# Side-chain swaps in a minibinder against a GLPGLI family protein

The target was a GLPGLI family protein from Flavobacteriales, and the sequence used may represent only one domain of it. The site considered here lies in the C-terminal half of that sequence and is formed mainly by strands and loops, with a small contribution from a helix.

Target sequence: MKNFKTVLFVLLLAVLAPATAQTKKVAVVTFYADKRVGMSDLGLEGLADITSLQDNPNFNLQPLLDEYHTRFFGTYAKEFPFELLPEATVTENESYKNFKAQFPTDGSNESRFTTFAGYKAINSNWGKENEKEMIRIFSEADGVLFVYINFDFVKGFGIGGTSTVKIKAYTNIVLYNKKGEKVFTINENAQSKKTGVMVGGVPVIKPEKVLPMCQSALDELMKDLDKRLPKIISKTAKKL

The starting binder was a helical minibinder of 73 residues: NEAAFERKLERAMLQIAEIQRKGDDEPEIIKLRAETKRELQEMEDFLLKNPEAYPEATFKEWLKIVREFLDIL

Computed backbone of the complex, before any changes:
Amino acid sequence: MKNFKTVLFVLLLAVLAPATAQTKKVAVVTFYADKRVGMSDLGLEGLADITSLQDNPNFNLQPLLDEYHTRFFGTYAKEFPFELLPEATVTENESYKNFKAQFPTDGSNESRFTTFAGYKAINSNWGKENEKEMIRIFSEADGVLFVYINFDFVKGFGIGGTSTVKIKAYTNIVLYNKKGEKVFTINENAQSKKTGVMVGGVPVIKPEKVLPMCQSALDELMKDLDKRLPKIISKTAKKL
Amino acid sequence: NEAAFERKLERAMLQIAEIQRKGDDEPEIIKLRAETKRELQEMEDFLLKNPEAYPEATFKEWLKIVREFLDIL
Repeated sequence: MKNFKTVLFVLLLAVLAPATAQTKKVAVVTFYADKRVGMSDLGLEGLADITSLQDNPNFNLQPLLDEYHTRFFGTYAKEFPFELLPEATVTENESYKNFKAQFPTDGSNESRFTTFAGYKAINSNWGKENEKEMIRIFSEADGVLFVYINFDFVKGFGIGGTSTVKIKAYTNIVLYNKKGEKVFTINENAQSKKTGVMVGGVPVIKPEKVLPMCQSALDELMKDLDKRLPKIISKTAKKL
Repeated sequence: NEAAFERKLERAMLQIAEIQRKGDDEPEIIKLRAETKRELQEMEDFLLKNPEAYPEATFKEWLKIVREFLDIL
């Protein structure tokens, strides 16, 4: 009788002893940069599109995106309380390859964006099907992660008809769970240390000279993420 | 006075805009860059030697801007 109760208690403890909690697994389903440098802070949204940075062969954001990708998977991925699936699990998936993302209704298509090799540009804000289909296709993952960067001009000191201008780099990192609930949104940004000038509210910089400013902003963003991301992530681990 | 320094700032900004528009390889731009740098160094020196010539907020802002312009060059 005592031995039977002791064995049952030990069996109950073995059942109640947490199996080492299986690490949650998350699919990164997009990794892109927006080629369009925003000018809304300057009040020149239509003019930025006219200057056509996104179409200029001397304005290539691919090396910057590749650098962010290296930092993201080499450092930031290790800070998450979940494991990222191998990228090939996503990029080689036939349903993923065949998926047709919804884009902004302003006439944008995939040509506006540059992606890390194998990814598509996908954003949940462009249409409901984007997150729904990513969750469905990768339903064996515990969640789906959307990652992008973009850049904006930011007005600085002004005098007369002139002012300084900087670049602000943004990253957005969004996690959805299997239920389609947004677990977190990480929005972080930093300004370039490199400065340009504007005359008459228009940046007076050749397109290829804008790229070093974008690089400077990305460097500052990655420095800030290096310092702050562990704290930001610790706020979010509880919902997956 | 404040207006004189502001005119120098505006002039320097226009010169930097010309340098950024045309690029670094032209002889006139190389000369303009050197001249602009010299003028900005004189403006920085003036601010540092005369920290009470302007209100503290103005001094700090103008010193920051002059140093940003020098960094472009």

All structures were computed, as was every judgement of whether a swap strengthened, weakened or preserved binding; nothing was measured. Each variant was made from the best design available at that point, called the template, and was compared with it. Swaps always refer to binder residues.

Variant 1. As a variant of the starting design, Ile16Val with Ala17Leu was predicted to be a weaker binder of the target. These neighbouring swaps in helix 1 removed a methyl group at one position and added a bulky aliphatic side chain at the next. Neither design could be placed reliably on the target, so contacts did not explain the loss, and the effects of the two swaps could not be separated. The starting design remained the template.

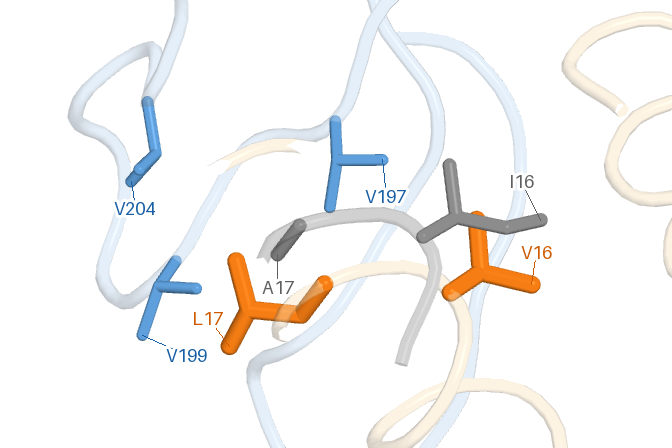
Binder swaps Ile16Val and Ala17Leu, with the old side chains in gray, the new ones in orange, and target residues Val197, Val199 and Val204 in blue. Throughout, dashed lines are the polar contacts of just the one model drawn; the discussion ignores those that don't recur across predictions.

Variant 2. According to the structural model, Leu14Val decreased binding to the target. Valine kept this helix 1 position hydrophobic, but it is shorter than leucine and branches at the β-carbon, which suits a helix less well. Either property could have mattered, although the binding geometry was too uncertain to tell. The swap was not kept.

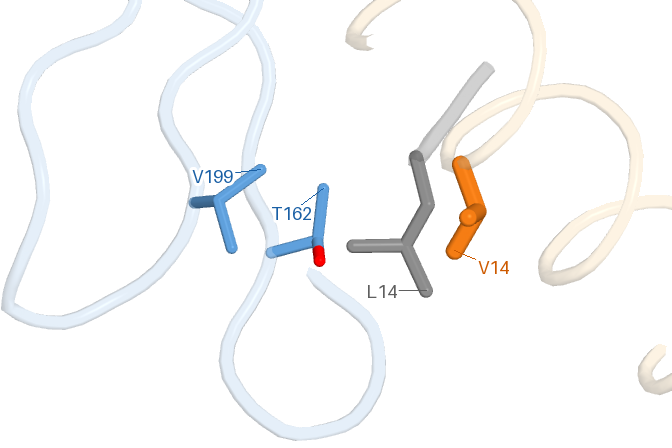
Leu14Val in the binder, shown with target residues Thr162 and Val199.

Variant 3. The Glu10Asp variant was set against the template, and its computed binding was found to be inferior. The swap preserved the negative charge in helix 1 while shortening the side chain by one methylene group. Reach or helix stability may therefore have mattered, but no dependable model of the complex was available to support this inference. Glu10 was retained.

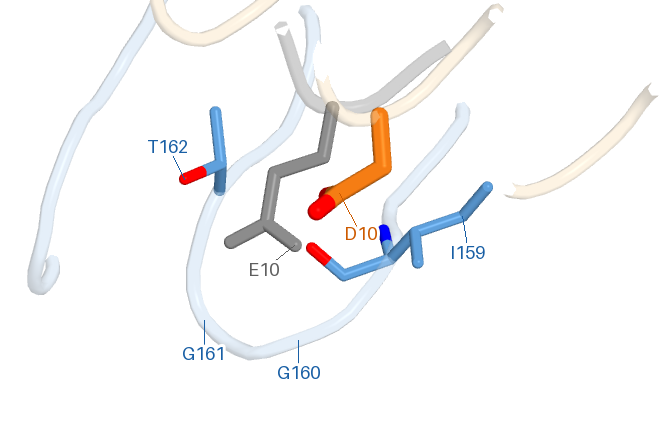
Glu10Asp in the binder, shown with the target segment from Ile159 to Thr162.

Variant 4. Predicted binding after Lys22Thr was about the same. In the loop following helix 1, a long, positively charged side chain gave way to a short, neutral one. The position of the binder on the target remained unresolved, so no contacts could be compared, and the template was left as it was.

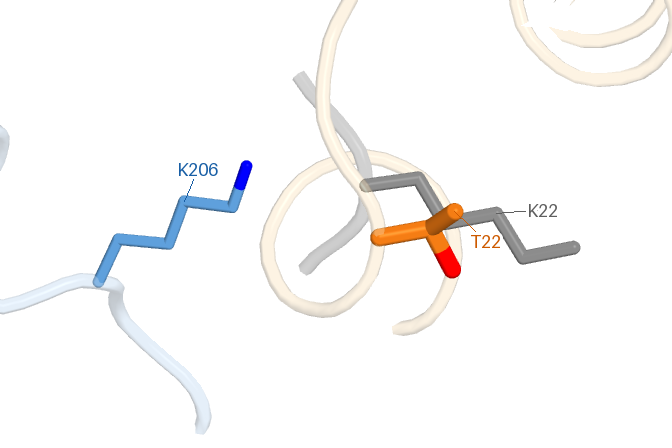
Binder swap Lys22Thr, with Lys206 of the target.

Variant 5. Lys22Arg was modelled as a roughly equally effective binder of the target. This swap kept the positive charge at the same loop position but spread it over a guanidinium group. Again no reliable arrangement of the two chains emerged. Together with variant 4, the result suggested that this side chain mattered little in the starting design, and Lys22 was kept.

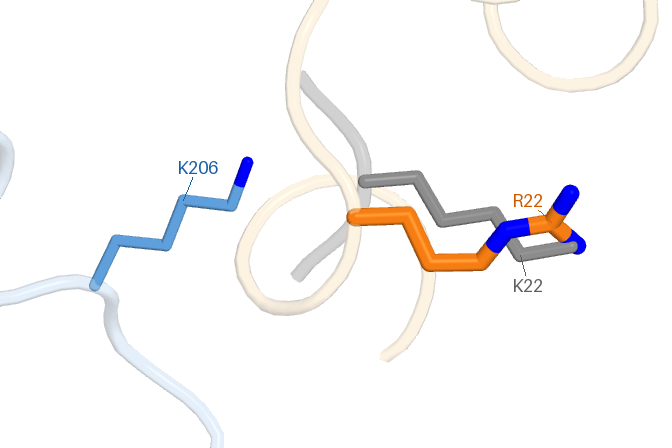
Binder swap Lys22Arg, with Lys206 of the target.

Variant 6. In the model, Ala17Arg combined with Ile65Leu decreased binding to the target. The first swap put a long, charged side chain in place of a methyl group in helix 1, and the second exchanged two hydrophobic isomers in helix 3. As in variant 1, a larger residue at position 17 accompanied a loss, but a second swap was present both times and there were no trustworthy contacts to indicate the cause. Neither swap was carried forward.

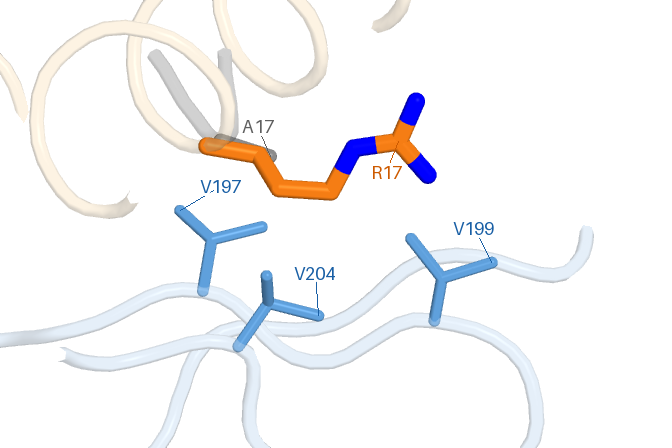
Ala17Arg in the binder, shown with target residues Val197, Val199 and Val204.

Variant 7. When the Ile65Thr variant was set against the template, its predicted binding was far superior. The binder now adopted a well-defined position on the target, in which Thr65 of helix 3 only grazed target residues Phe157 and Thr164. Such light contact did not by itself explain so large a gain. Threonine is β-branched like isoleucine but is smaller and carries a hydroxyl group, so one possibility is that it let helix 3 settle against the target strands more easily. This variant became the template.

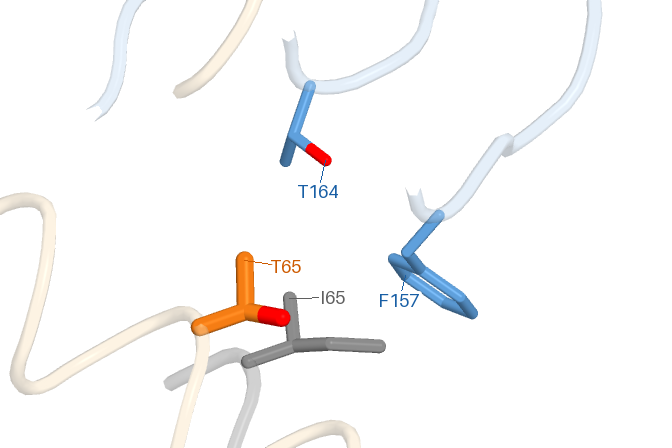
Binder swap Ile65Thr, with Phe157 and Thr164 of the target.

Variant 8. Binding after Met13Ser was computed to be far weaker. In the template, Met13 of helix 1 lay against target residues Thr162, Ser163 and Val197, bridging two stretches of the target that are distant in sequence. With serine, the complex could no longer be modelled with confidence. A short, polar side chain probably could not fill the space occupied by methionine, and the swap was discarded.

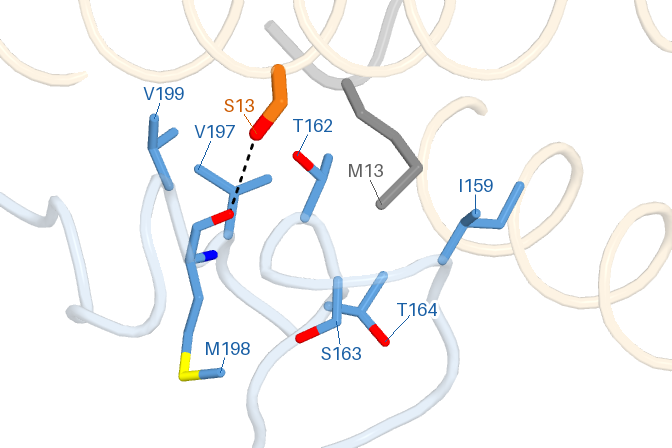
Met13Ser in the binder, shown with target residues including Ile159, Thr162, Ser163 and Val197.

Variant 9. As a variant of the template, Met13Gln was predicted to be a far weaker binder. The packing against target residues Thr162, Ser163 and Val197 again gave way to an uncertain placement of the whole binder. Glutamine has about the reach of methionine but ends in a polar amide, so the two variants at this position together implied that length was insufficient without a nonpolar surface. Met13 stayed in the template.

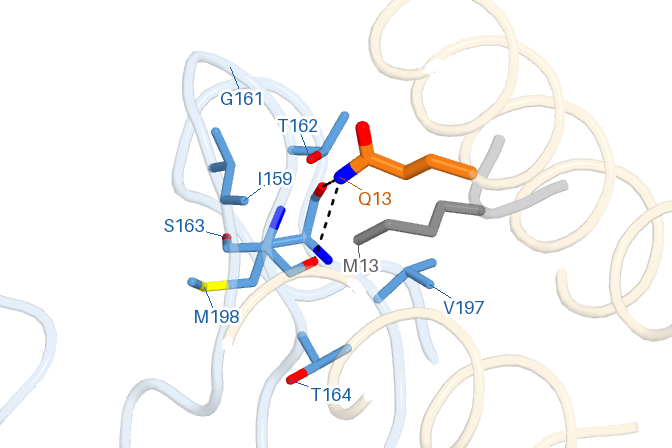
Met13Gln in the binder, shown with target residues including Thr162, Ser163, Thr164 and Val197.

Variant 10. According to the structural model, Glu6Arg greatly decreased binding to the target. Glu6, early in helix 1, had rested against target Ile159, whereas the arginine variant had no well-defined binding geometry. The glutamate had formed no salt bridge with the target, so its contacts did not fully account for the loss. The reversed charge or the greater bulk of arginine may have been responsible. The template was unchanged.

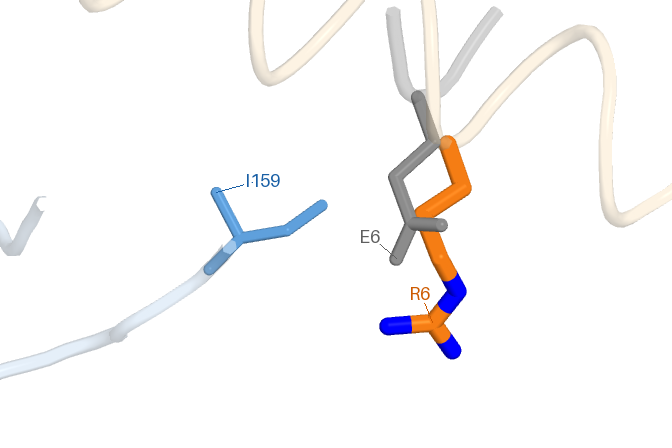
Binder swap Glu6Arg, with Ile159 of the target.

Variant 11. The Leu9Ile variant was compared with the template, and its modelled binding was far inferior. Both isomers packed against target Ile159 from helix 1, but the interface changed elsewhere. Binder Ala17 lost its contact with target Val197, and the backbones of binder Ile19 and Lys22 lost their hydrogen bonds to target Lys209, while binder Ile72 gained contact with target Thr195 and Gly196. Moving the branch closer to the backbone may have shifted how helix 1 sat, although these contact changes did not establish the cause. Leu9 was retained.

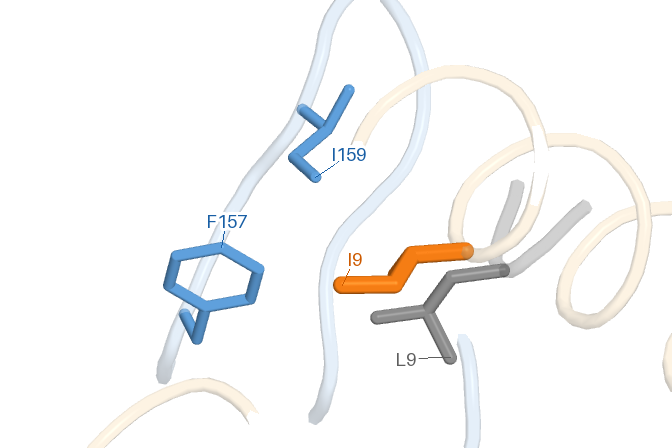
Leu9Ile in the binder, shown with target residues Phe157 and Ile159.

Variant 12. After Gln20Glu and Gly23Pro together, predicted binding was stronger. Gln20, near the end of helix 1, had hydrogen-bonded to the backbone of target Val197, lain against target Ile205 and shared a backbone-to-backbone hydrogen bond with target Lys206. Glu20 packed against target Val204, Ile205 and Lys209, hydrogen-bonded to the Lys206 backbone and formed a salt bridge with Lys209. Loop position 23 only brushed target Lys206, whether as glycine or as proline. Elsewhere, binder Leu9 gained contact with target Phe157, binder Ala17 moved from target Val197 to Val204, and the binder backbone traded its hydrogen bonds from Ile19 and Lys22 to target Lys209 for one from Lys22 to target Lys206. An acid plausibly suited this lysine-bearing edge of the site, and proline may have stiffened the loop, but neither swap was tested alone. Both entered the template.

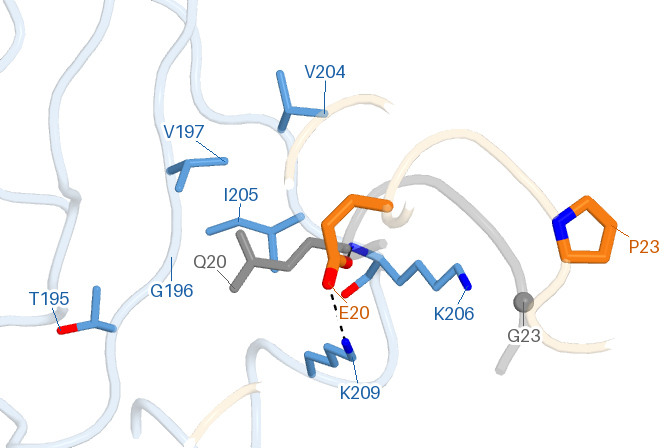
Binder swaps Gln20Glu and Gly23Pro, with target residues including Val197, Val204, Ile205, Lys206 and Lys209.

Variant 13. As a variant of the new template, Lys22Asp was predicted to bind the target about equally well. Residue 22 hydrogen-bonded to target Lys206 through its backbone both before and after the swap, which may explain why even a charge reversal was tolerated. Binder Glu20 gained a backbone hydrogen bond to target Lys206, binder Ile72 reached target Gly196, and binder Arg33 no longer lay near the like charges of target Lys206 and Lys209. Against this, binder Glu68 lost a hydrogen bond to target Thr195. The swap was not adopted.

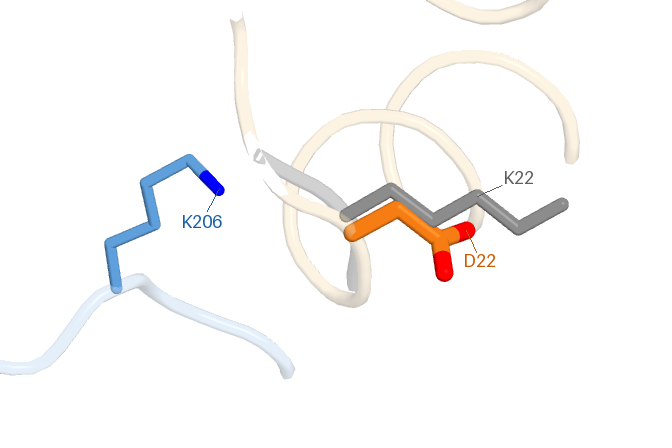
Lys22Asp in the binder, shown with target residue Lys206.

Variant 14. The structural model indicated that Phe69Leu increased binding to the target. Phe69 of helix 3 had pressed against target Thr164, Thr195 and Val197, whereas leucine made only glancing contact with Thr164 and Val197. Binder Glu20 gained a backbone hydrogen bond to target Lys206, binder Ile72 gained contact with target Gly196, and binder Arg33 drew away from target Lys206. Binder Leu9 lost its contact with target Ile159, and binder Glu68 its hydrogen bond to target Thr195. Most of these changes had also appeared in variant 13 without benefit, so they were an unlikely explanation on their own; the smaller side chain may instead have relieved crowding. Leu69 was carried forward.

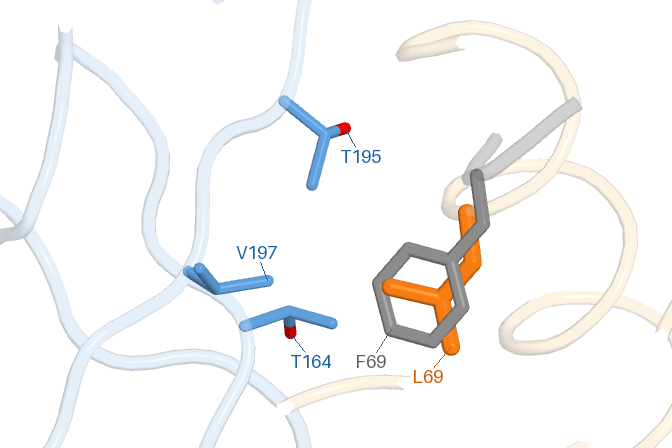
Binder swap Phe69Leu, with Thr164, Thr195 and Val197 of the target.

Variant 15. The variant carrying Glu10Gln and Trp62Phe was set against the template, and its computed binding was practically indistinguishable. Gln10 preserved the packing of glutamate against target Ile159 and Thr162 and added a hydrogen bond to the Ile159 backbone. In helix 3, Phe62 lay against target Phe157, as tryptophan had. Unless the two swaps offset each other, position 10 did not need its charge and position 62 could manage with a smaller aromatic ring. Neither swap was kept.

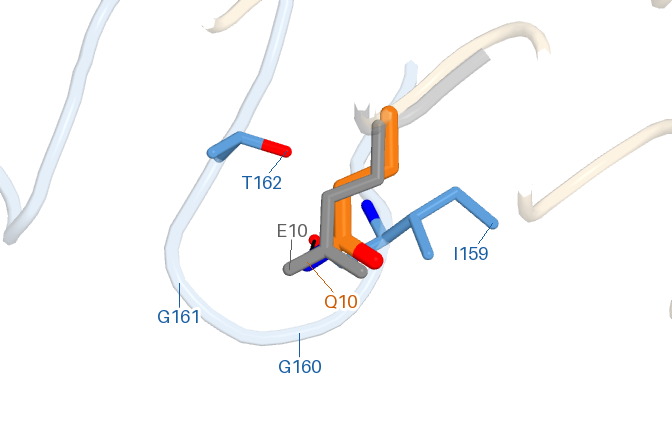
Glu10Gln in the binder, shown with target residues Ile159, Gly160, Gly161 and Thr162.

Variant 16. With Glu10Ala and Ile16Lys, binding was predicted to be far weaker. In the template, Glu10 had lain against target Ile159 and Thr162, and Ile16 against target Val197; the variant could not be positioned reliably. Alanine removed most of one packing side chain, while lysine brought a charge to a hydrophobic contact. Either change in helix 1, or both, could have caused the loss, and the template was retained.

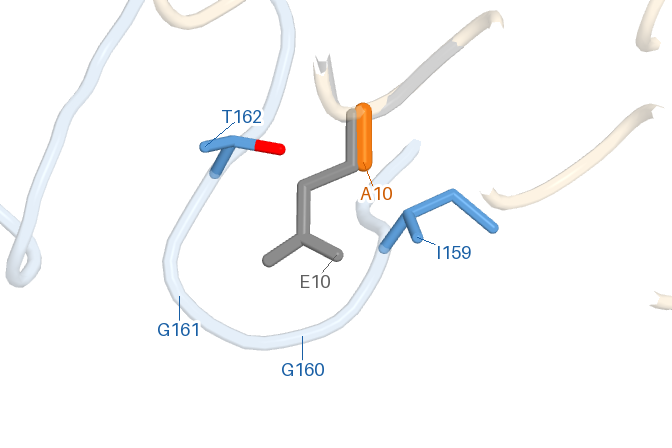
Binder swap Glu10Ala, superimposed on the template's binding position, with the target segment from Ile159 to Thr162.

The best design overall was variant 14, which carried Gln20Glu, Gly23Pro, Ile65Thr and Phe69Leu. It was predicted to bind far better than the starting design, and its interface was modelled with confidence.

Final sequence: NEAAFERKLERAMLQIAEIERKPDDEPEIIKLRAETKRELQEMEDFLLKNPEAYPEATFKEWLKTVRELLDIL

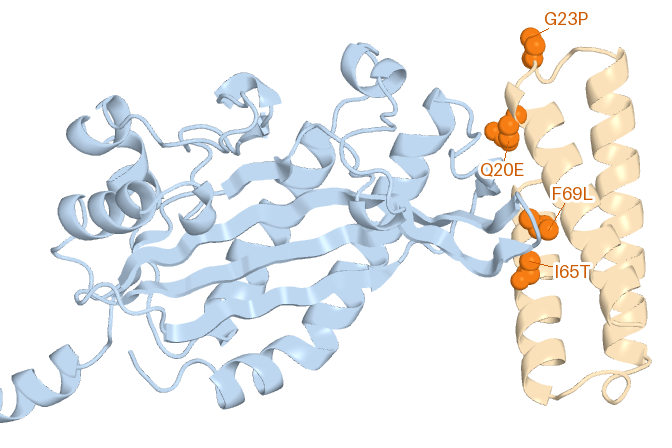
The whole final complex, with the target in pale blue, the binder in pale orange and the side chains that differ from the starting design as orange spheres.

Taken together, the predictions favored a binder that laid helix 1 across the largely nonpolar surface formed by target Phe157, Ile159, Thr162, Val197, Val199 and Val204. Single swaps supported a long, nonpolar methionine at binder position 13, leucine over a β-branched residue at positions 9 and 14, and glutamate over arginine at position 6. Position 10 appeared to need the reach of glutamate or glutamine more than a charge. Hydrophobic Ile16 and small Ala17 completed this face of the binder, although they were changed only in paired swaps.

At the edge of the site, the favored design offered acids to the target lysines, pairing binder Glu20, Asp24 and Glu68 with target Lys209, Lys206 and Lys166, respectively. None of these salt bridges was tested in isolation, and Glu20 arrived together with Pro23. Binder position 22 made its contact through the backbone and tolerated every side chain tried. In helix 3, the predictions favored the smaller threonine at position 65 and leucine at position 69, and accepted either aromatic residue tried at position 62 against target Phe157. They weighed against polar replacements for Met13, arginine at position 6, shorter or β-branched replacements along the packing face of helix 1, and extra bulk where helix 3 met the target strands.